# Designing a minibinder for an antibiotic biosynthesis monooxygenase

The target is an antibiotic biosynthesis monooxygenase from Rhodobacterales.

Target sequence: MPTTLPSEAITWVLEVALPDDQRPALEALMHEMTEATLANEPGCLLYDWFITADGTGCHILESYADDAALLAHINTFNTTYARHMFSIVSPRRLTVYGAPSISARAALAPLHPVYLSRL

Starting binder: SKEKEKKRRKKFEVYYEAYNKTRNLILELSKKYLPDTEEGKDIKDELLFAMNEIFSDLYDELFAGDDED

Predicted structure:
Amino acid sequence: MPTTLPSEAITWVLEVALPDDQRPALEALMHEMTEATLANEPGCLLYDWFITADGTGCHILESYADDAALLAHINTFNTTYARHMFSIVSPRRLTVYGAPSISARAALAPLHPVYLSRL
Amino acid sequence: SKEKEKKRRKKFEVYYEAYNKTRNLILELSKKYLPDTEEGKDIKDELLFAMNEIFSDLYDELFAGDDED
């Protein structure tokens, strides 16, 4: 039976520009981050990376059960992966679906998100 | 150009690192010195909100016009 996300879930798509010589580096980092997220973050509900048809961009689709799960992921990203990720790719757009708390919004703020509320 | 894009990436790295370090400092000092009360939580939230506004203005100054469709 299909289900909807929990009402407290926060979901986003991060769109990054991918230089043509950085795809192998991004794929290696993606595998490392995905392995760590699946092993350590039970509150992560969805964690999938997609390449654009022309190969110039990557969309990262993520969903977290609640604020605490979101903050756990962001804290790990900031500590372990952010410097490497942003040496490889340039963020272009962050679209956030849900109602994250003030603390979660502050954690996402440097990526200039657009927030969409549930109907 | 490739050189412009690489320079923008490097500028974003520095910007993000500054944001990350500032946020971590606010969180660490709040946990250490603010009481575990509604007032302490409110002060922490105000500090994070102020930081967010400062860095949002800084983002606009550093990257305005770089985000083309």

Nothing here has been measured in a lab: the structures and all effects on binding are computed predictions.

1. What does F49L do in the binder's second helix, where Phe49 has no stable contact with the target? Predicted binding is improved. Leu49 rests against the target's Ile102, perhaps because a smaller aliphatic side chain fits there more easily than a ring. This variant becomes the template, the best design so far, on which the next mutation is made.

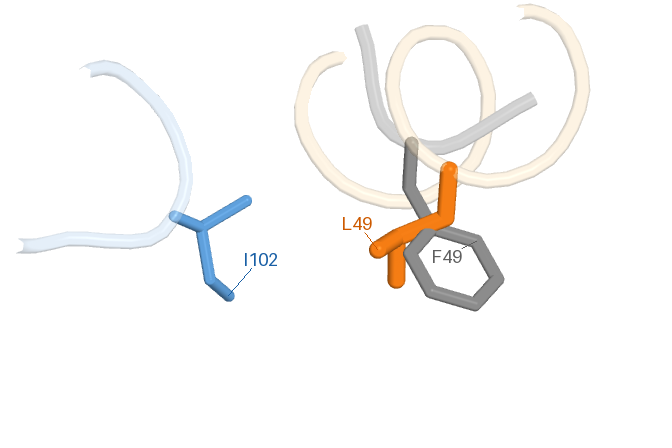
F49L beside target Ile102, with the old side chain in gray, the new one in orange and target residues in blue. Here and below, any dashes link polar atoms that lie close in one sampled model; the text counts only contacts that most of the models share.

2. In the binder's first helix, Tyr16 touches target Phe77, Asn78, Ala82, Phe86, Pro110 and Leu111, and hydrogen bonds to Asn78. What happens with Y16S? Predicted binding is sharply reduced, and the binder cannot be placed on the target with any certainty. Serine is probably too small to cover this largely hydrophobic patch.

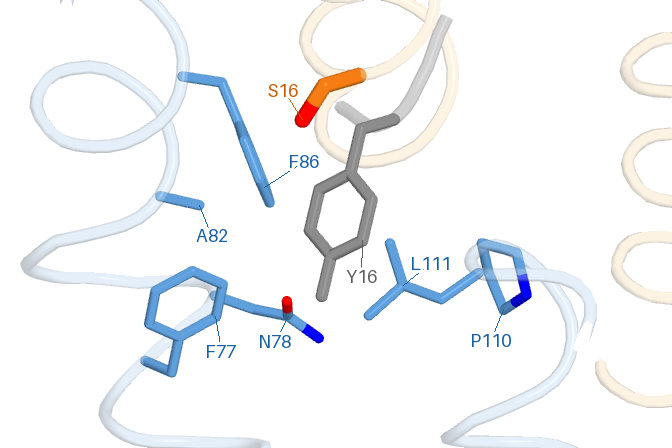
Y16S with target Phe77, Asn78, Ala82, Phe86, Pro110 and Leu111.

3. How does F12M fare, a turn earlier, where Phe12 lies against target Phe86, Pro91 and Leu111? The variant is expected to be a much weaker binder. Met12 keeps Phe86 and Pro91 but loses Leu111. Contacts gained elsewhere do not compensate, suggesting that this site needs the breadth and rigidity of the ring.

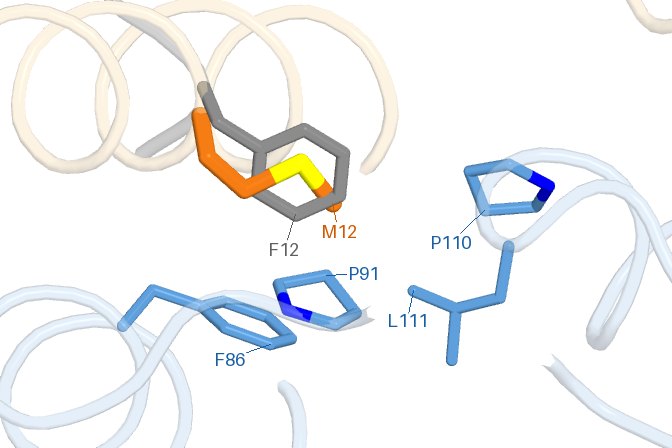
F12M with target Phe86, Pro91, Pro110 and Leu111.

4. Binder Arg9, also in the first helix, hydrogen bonds to the backbone of target Ser87 and touches Val89. What is the effect of R9A? The mutation is predicted to destabilize the complex greatly. Ala9 only grazes target Phe86 and Ser90, and a likely cause is that its methyl group cannot supply the hydrogen bond.

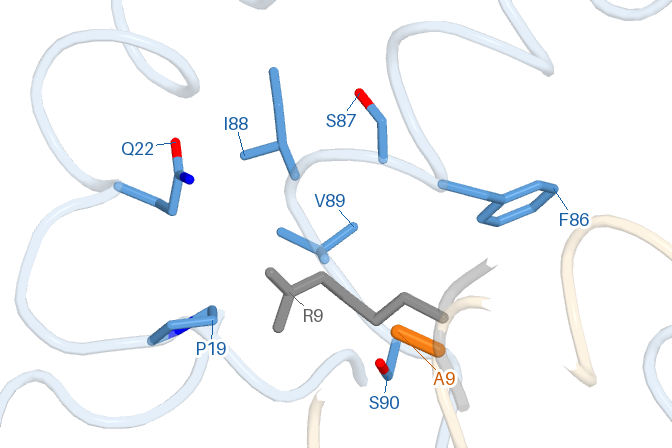
R9A with target residues including Phe86, Ser87, Val89 and Ser90.

5. What about Y15W, at a first-helix tyrosine that just brushes target Pro110? Predicted binding is essentially unchanged. Trp15 sits more fully against the proline, but binder Tyr19, Asn20 and Arg23 lose contacts, so gains and losses may cancel. The template keeps Tyr15.

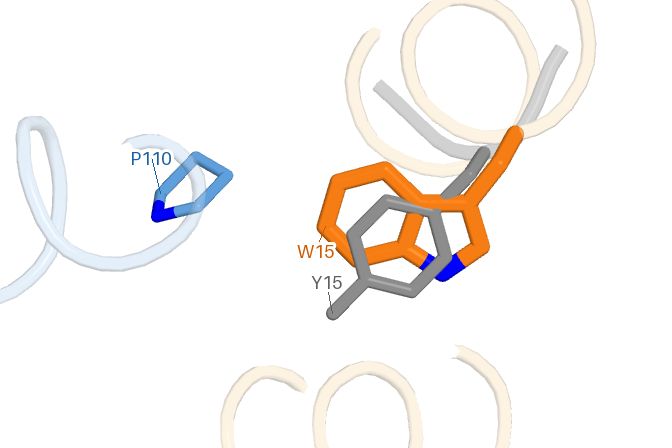
Y15W beside target Pro110.

6. How does Y16F, which removes only a hydroxyl, affect the tyrosine that covers the target's hydrophobic patch and bonds to its Asn78? Predicted binding is far weaker. Phe16 still touches target Asn78, Ala82, Phe86 and Pro110, but the hydrogen bond goes, along with the Phe77 and Leu111 contacts. The hydroxyl seems to anchor the ring and extend its reach.

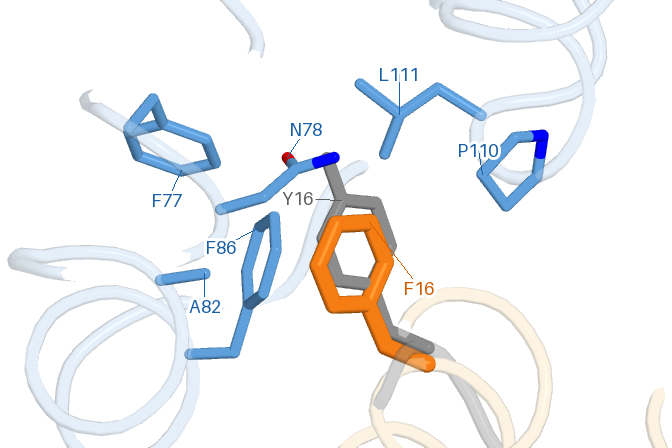
Y16F with target Phe77, Asn78, Ala82, Phe86, Pro110 and Leu111.

7. And Y16W, which puts a larger ring on that same patch around target Asn78? Predicted binding is reduced, though less severely than in step 6. Trp16 keeps a hydrogen bond to Asn78 and every target partner except Ala82. An aromatic hydrogen bond donor appears to do part of the job, with tyrosine's shape the closer fit.

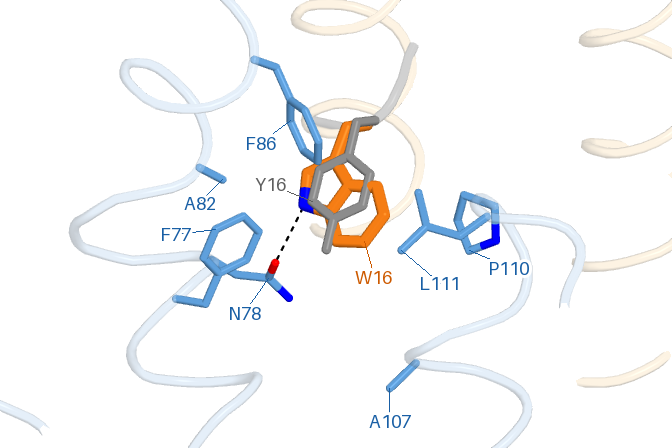
Y16W with target residues including Phe77, Asn78, Ala82, Phe86 and Leu111.

8. One turn along, binder Asn20 also touches and hydrogen bonds to target Asn78. What does N20L do? This variant is expected to be a weaker binder. Leu20 stays in contact with Asn78 but forms no hydrogen bond, and binder Tyr16 loses target Phe77. The target's amide probably prefers a polar partner here.

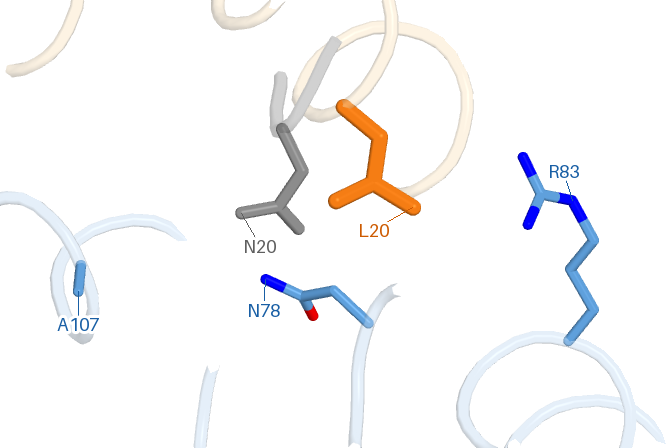
N20L with target Asn78, Arg83 and Ala107.

9. Arg8, early in the binder's first helix, makes no lasting target contact in the template. What follows from R8Q? Predicted binding stays about the same. Gln8 finds no regular partner either, which suggests that the position contributes little. Arg8 is retained.

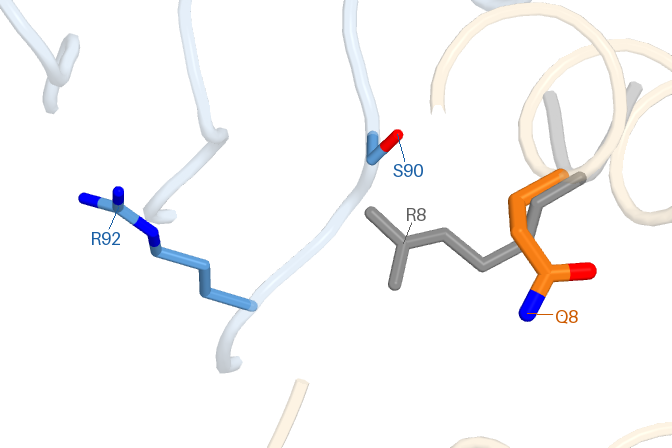
R8Q with target Ser90 and Arg92.

10. What if N20Y replaces the binder asparagine that bonds to target Asn78 with a large polar ring? Predicted binding is effectively unchanged. Tyr20 lies against Asn78 and hydrogen bonds to its backbone. Together with step 8, this suggests that a hydrogen bond matters more here than side chain size. The template keeps Asn20.

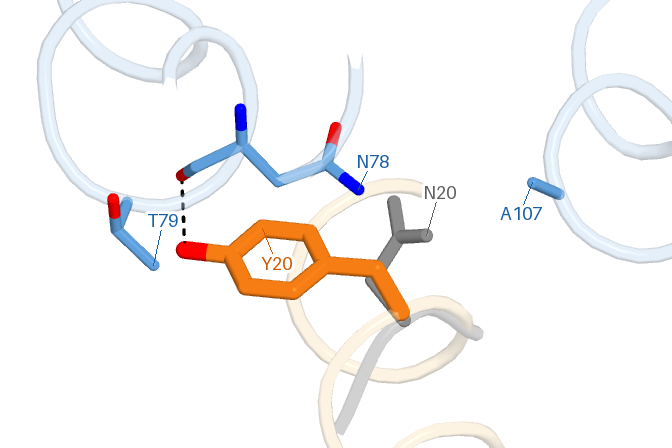
N20Y with target Asn78, Thr79 and Ala107.

11. How does R9F compare with the arginine that reaches target Val89 and the Ser87 backbone? Predicted binding is much weaker. Phe9 touches target Pro19, Ile88, Val89 and Ser90 but, like alanine, lacks the bond to Ser87. Extra nonpolar contact apparently cannot replace arginine's charged, hydrogen bonding tip.

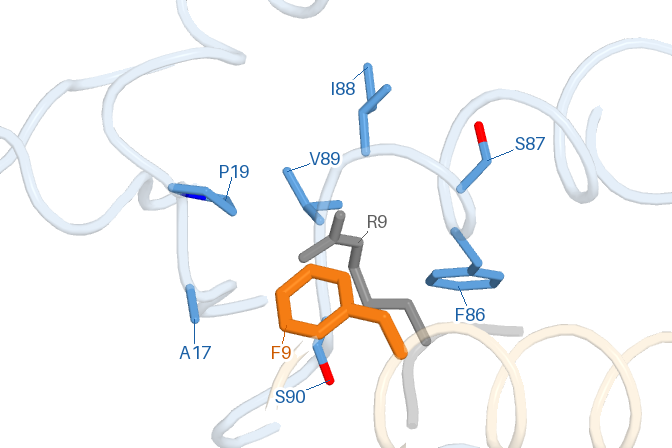
R9F with target residues including Pro19, Ser87, Ile88, Val89 and Ser90.

12. In the binder's second helix, Asn52 makes only glancing contact with target Ala109. What does N52I bring? It is predicted to stabilize the complex greatly. Ile52 settles against target Ala106 and Ala109, whose methyl groups likely suit a hydrophobic neighbor better than an amide. Binder Glu13 also shifts from target Arg83 to Phe86 and Ser87. The template now carries F49L+N52I.

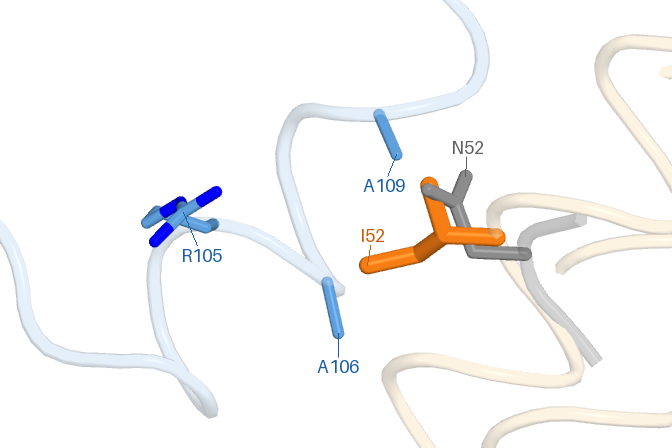
N52I with target Arg105, Ala106 and Ala109.

13. What does Y16K do in this template, where Tyr16 still spans the target's hydrophobic patch and bonds to Asn78? Predicted binding is greatly reduced. Lys16 touches only target Pro110. A flexible, charged chain is presumably a poor substitute for a ring on such a nonpolar surface.

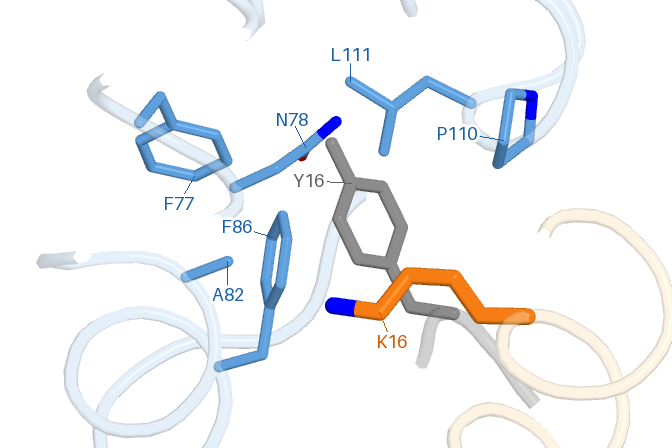
Y16K with target Phe77, Asn78, Ala82, Phe86, Pro110 and Leu111.

14. Glu17, in the binder's first helix, forms a salt bridge with target Arg83. What happens when E17D shortens it? Predicted binding is about the same, and the template keeps Glu17. Asp17 has no stable target contact, but binder Glu13 takes up a salt bridge with Arg83, which may offset the loss.

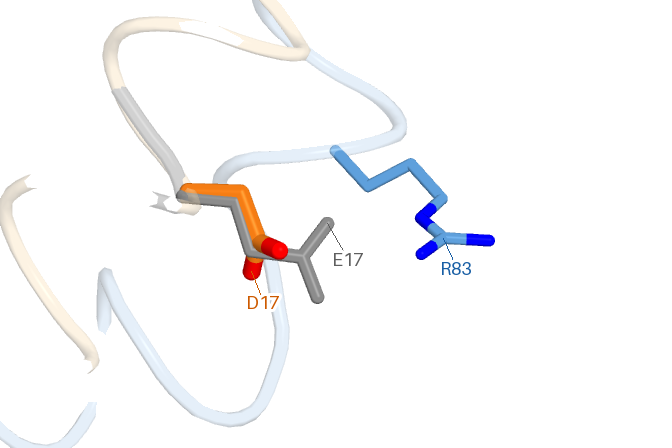
E17D beside target Arg83.

15. What about E17Y, which removes the charge that pairs with target Arg83? Again, predicted binding is essentially unchanged. Tyr17 makes no persistent contact, and this time no replacement salt bridge appears. The simplest reading of both steps is that the original pairing adds little. The mutation is not carried forward.

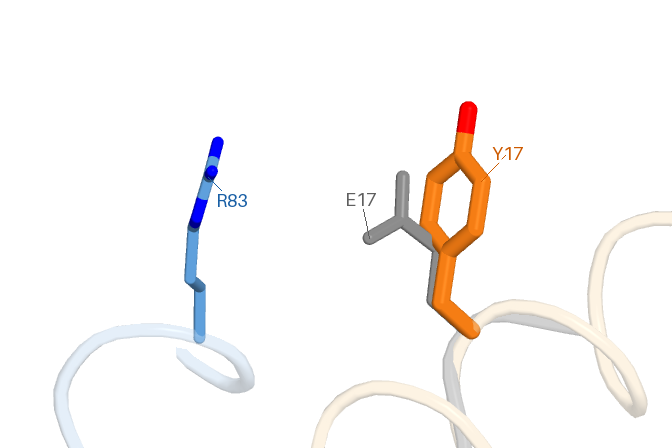
E17Y beside target Arg83.

16. Asp45, in the binder's second helix, leans on target Ile102. How does the neutralizing mutation D45N fare? Predicted binding holds roughly steady, and the template stays as it is. Asn45 makes the same contact, so the charge seems unimportant.

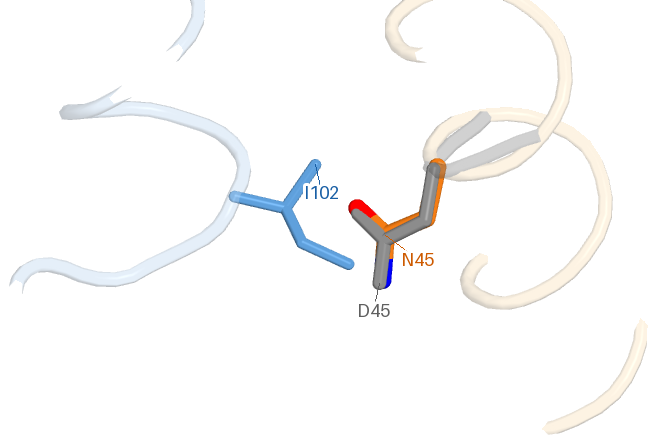
D45N beside target Ile102.

17. And D45E, which lengthens the acidic side chain touching target Ile102? The variant is expected to be neither a stronger nor a weaker binder. Glu45 keeps the contact, while binder Leu48 loses Ile102 and binder Lys2 loses a salt bridge with target Asp21. The position appears to tolerate modest changes, and Asp45 stays.

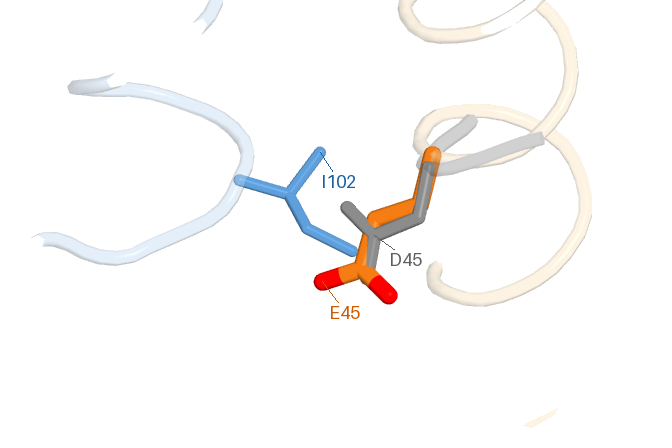
D45E beside target Ile102.

The best design overall is F49L+N52I, with a confidently modelled interface and predicted binding far stronger than that of the starting binder.

Final binder: SKEKEKKRRKKFEVYYEAYNKTRNLILELSKKYLPDTEEGKDIKDELLLAMIEIFSDLYDELFAGDDED

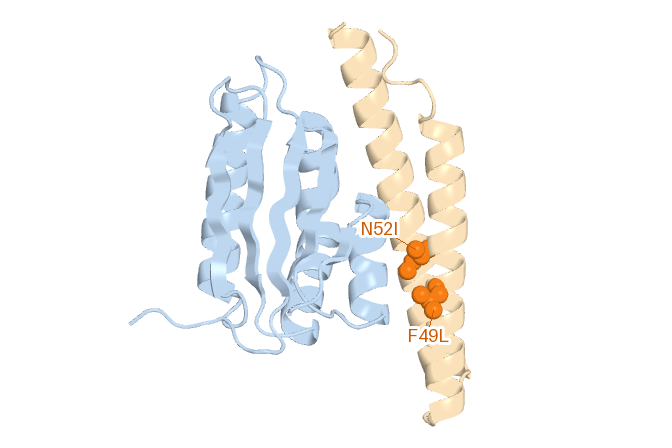
The final complex, with the target in pale blue, the binder in pale orange and the F49L+N52I side chains as orange spheres.

The predictions favor a binder whose first helix holds the target through Arg9, Phe12, Tyr16 and Asn20. Position 16 calls for tyrosine, which both covers the patch around target Phe86 and Pro110 and hydrogen bonds to Asn78. Position 12 prefers a ring that reaches target Leu111, position 9 an arginine that bonds to the target's Ser87 backbone, and position 20 a hydrogen bonding partner for Asn78, either asparagine or tyrosine.

On the second helix, the predictions favor branched aliphatic side chains: leucine at 49 against target Ile102 and, above all, isoleucine at 52 against target Ala106 and Ala109. Binder positions 8, 15, 17 and 45 accept the mutations tried with little predicted effect. The changes to avoid are replacing Tyr16, even with another aromatic, swapping Phe12 for methionine, and trading the hydrogen bonds at 9 or 20 for purely nonpolar contact.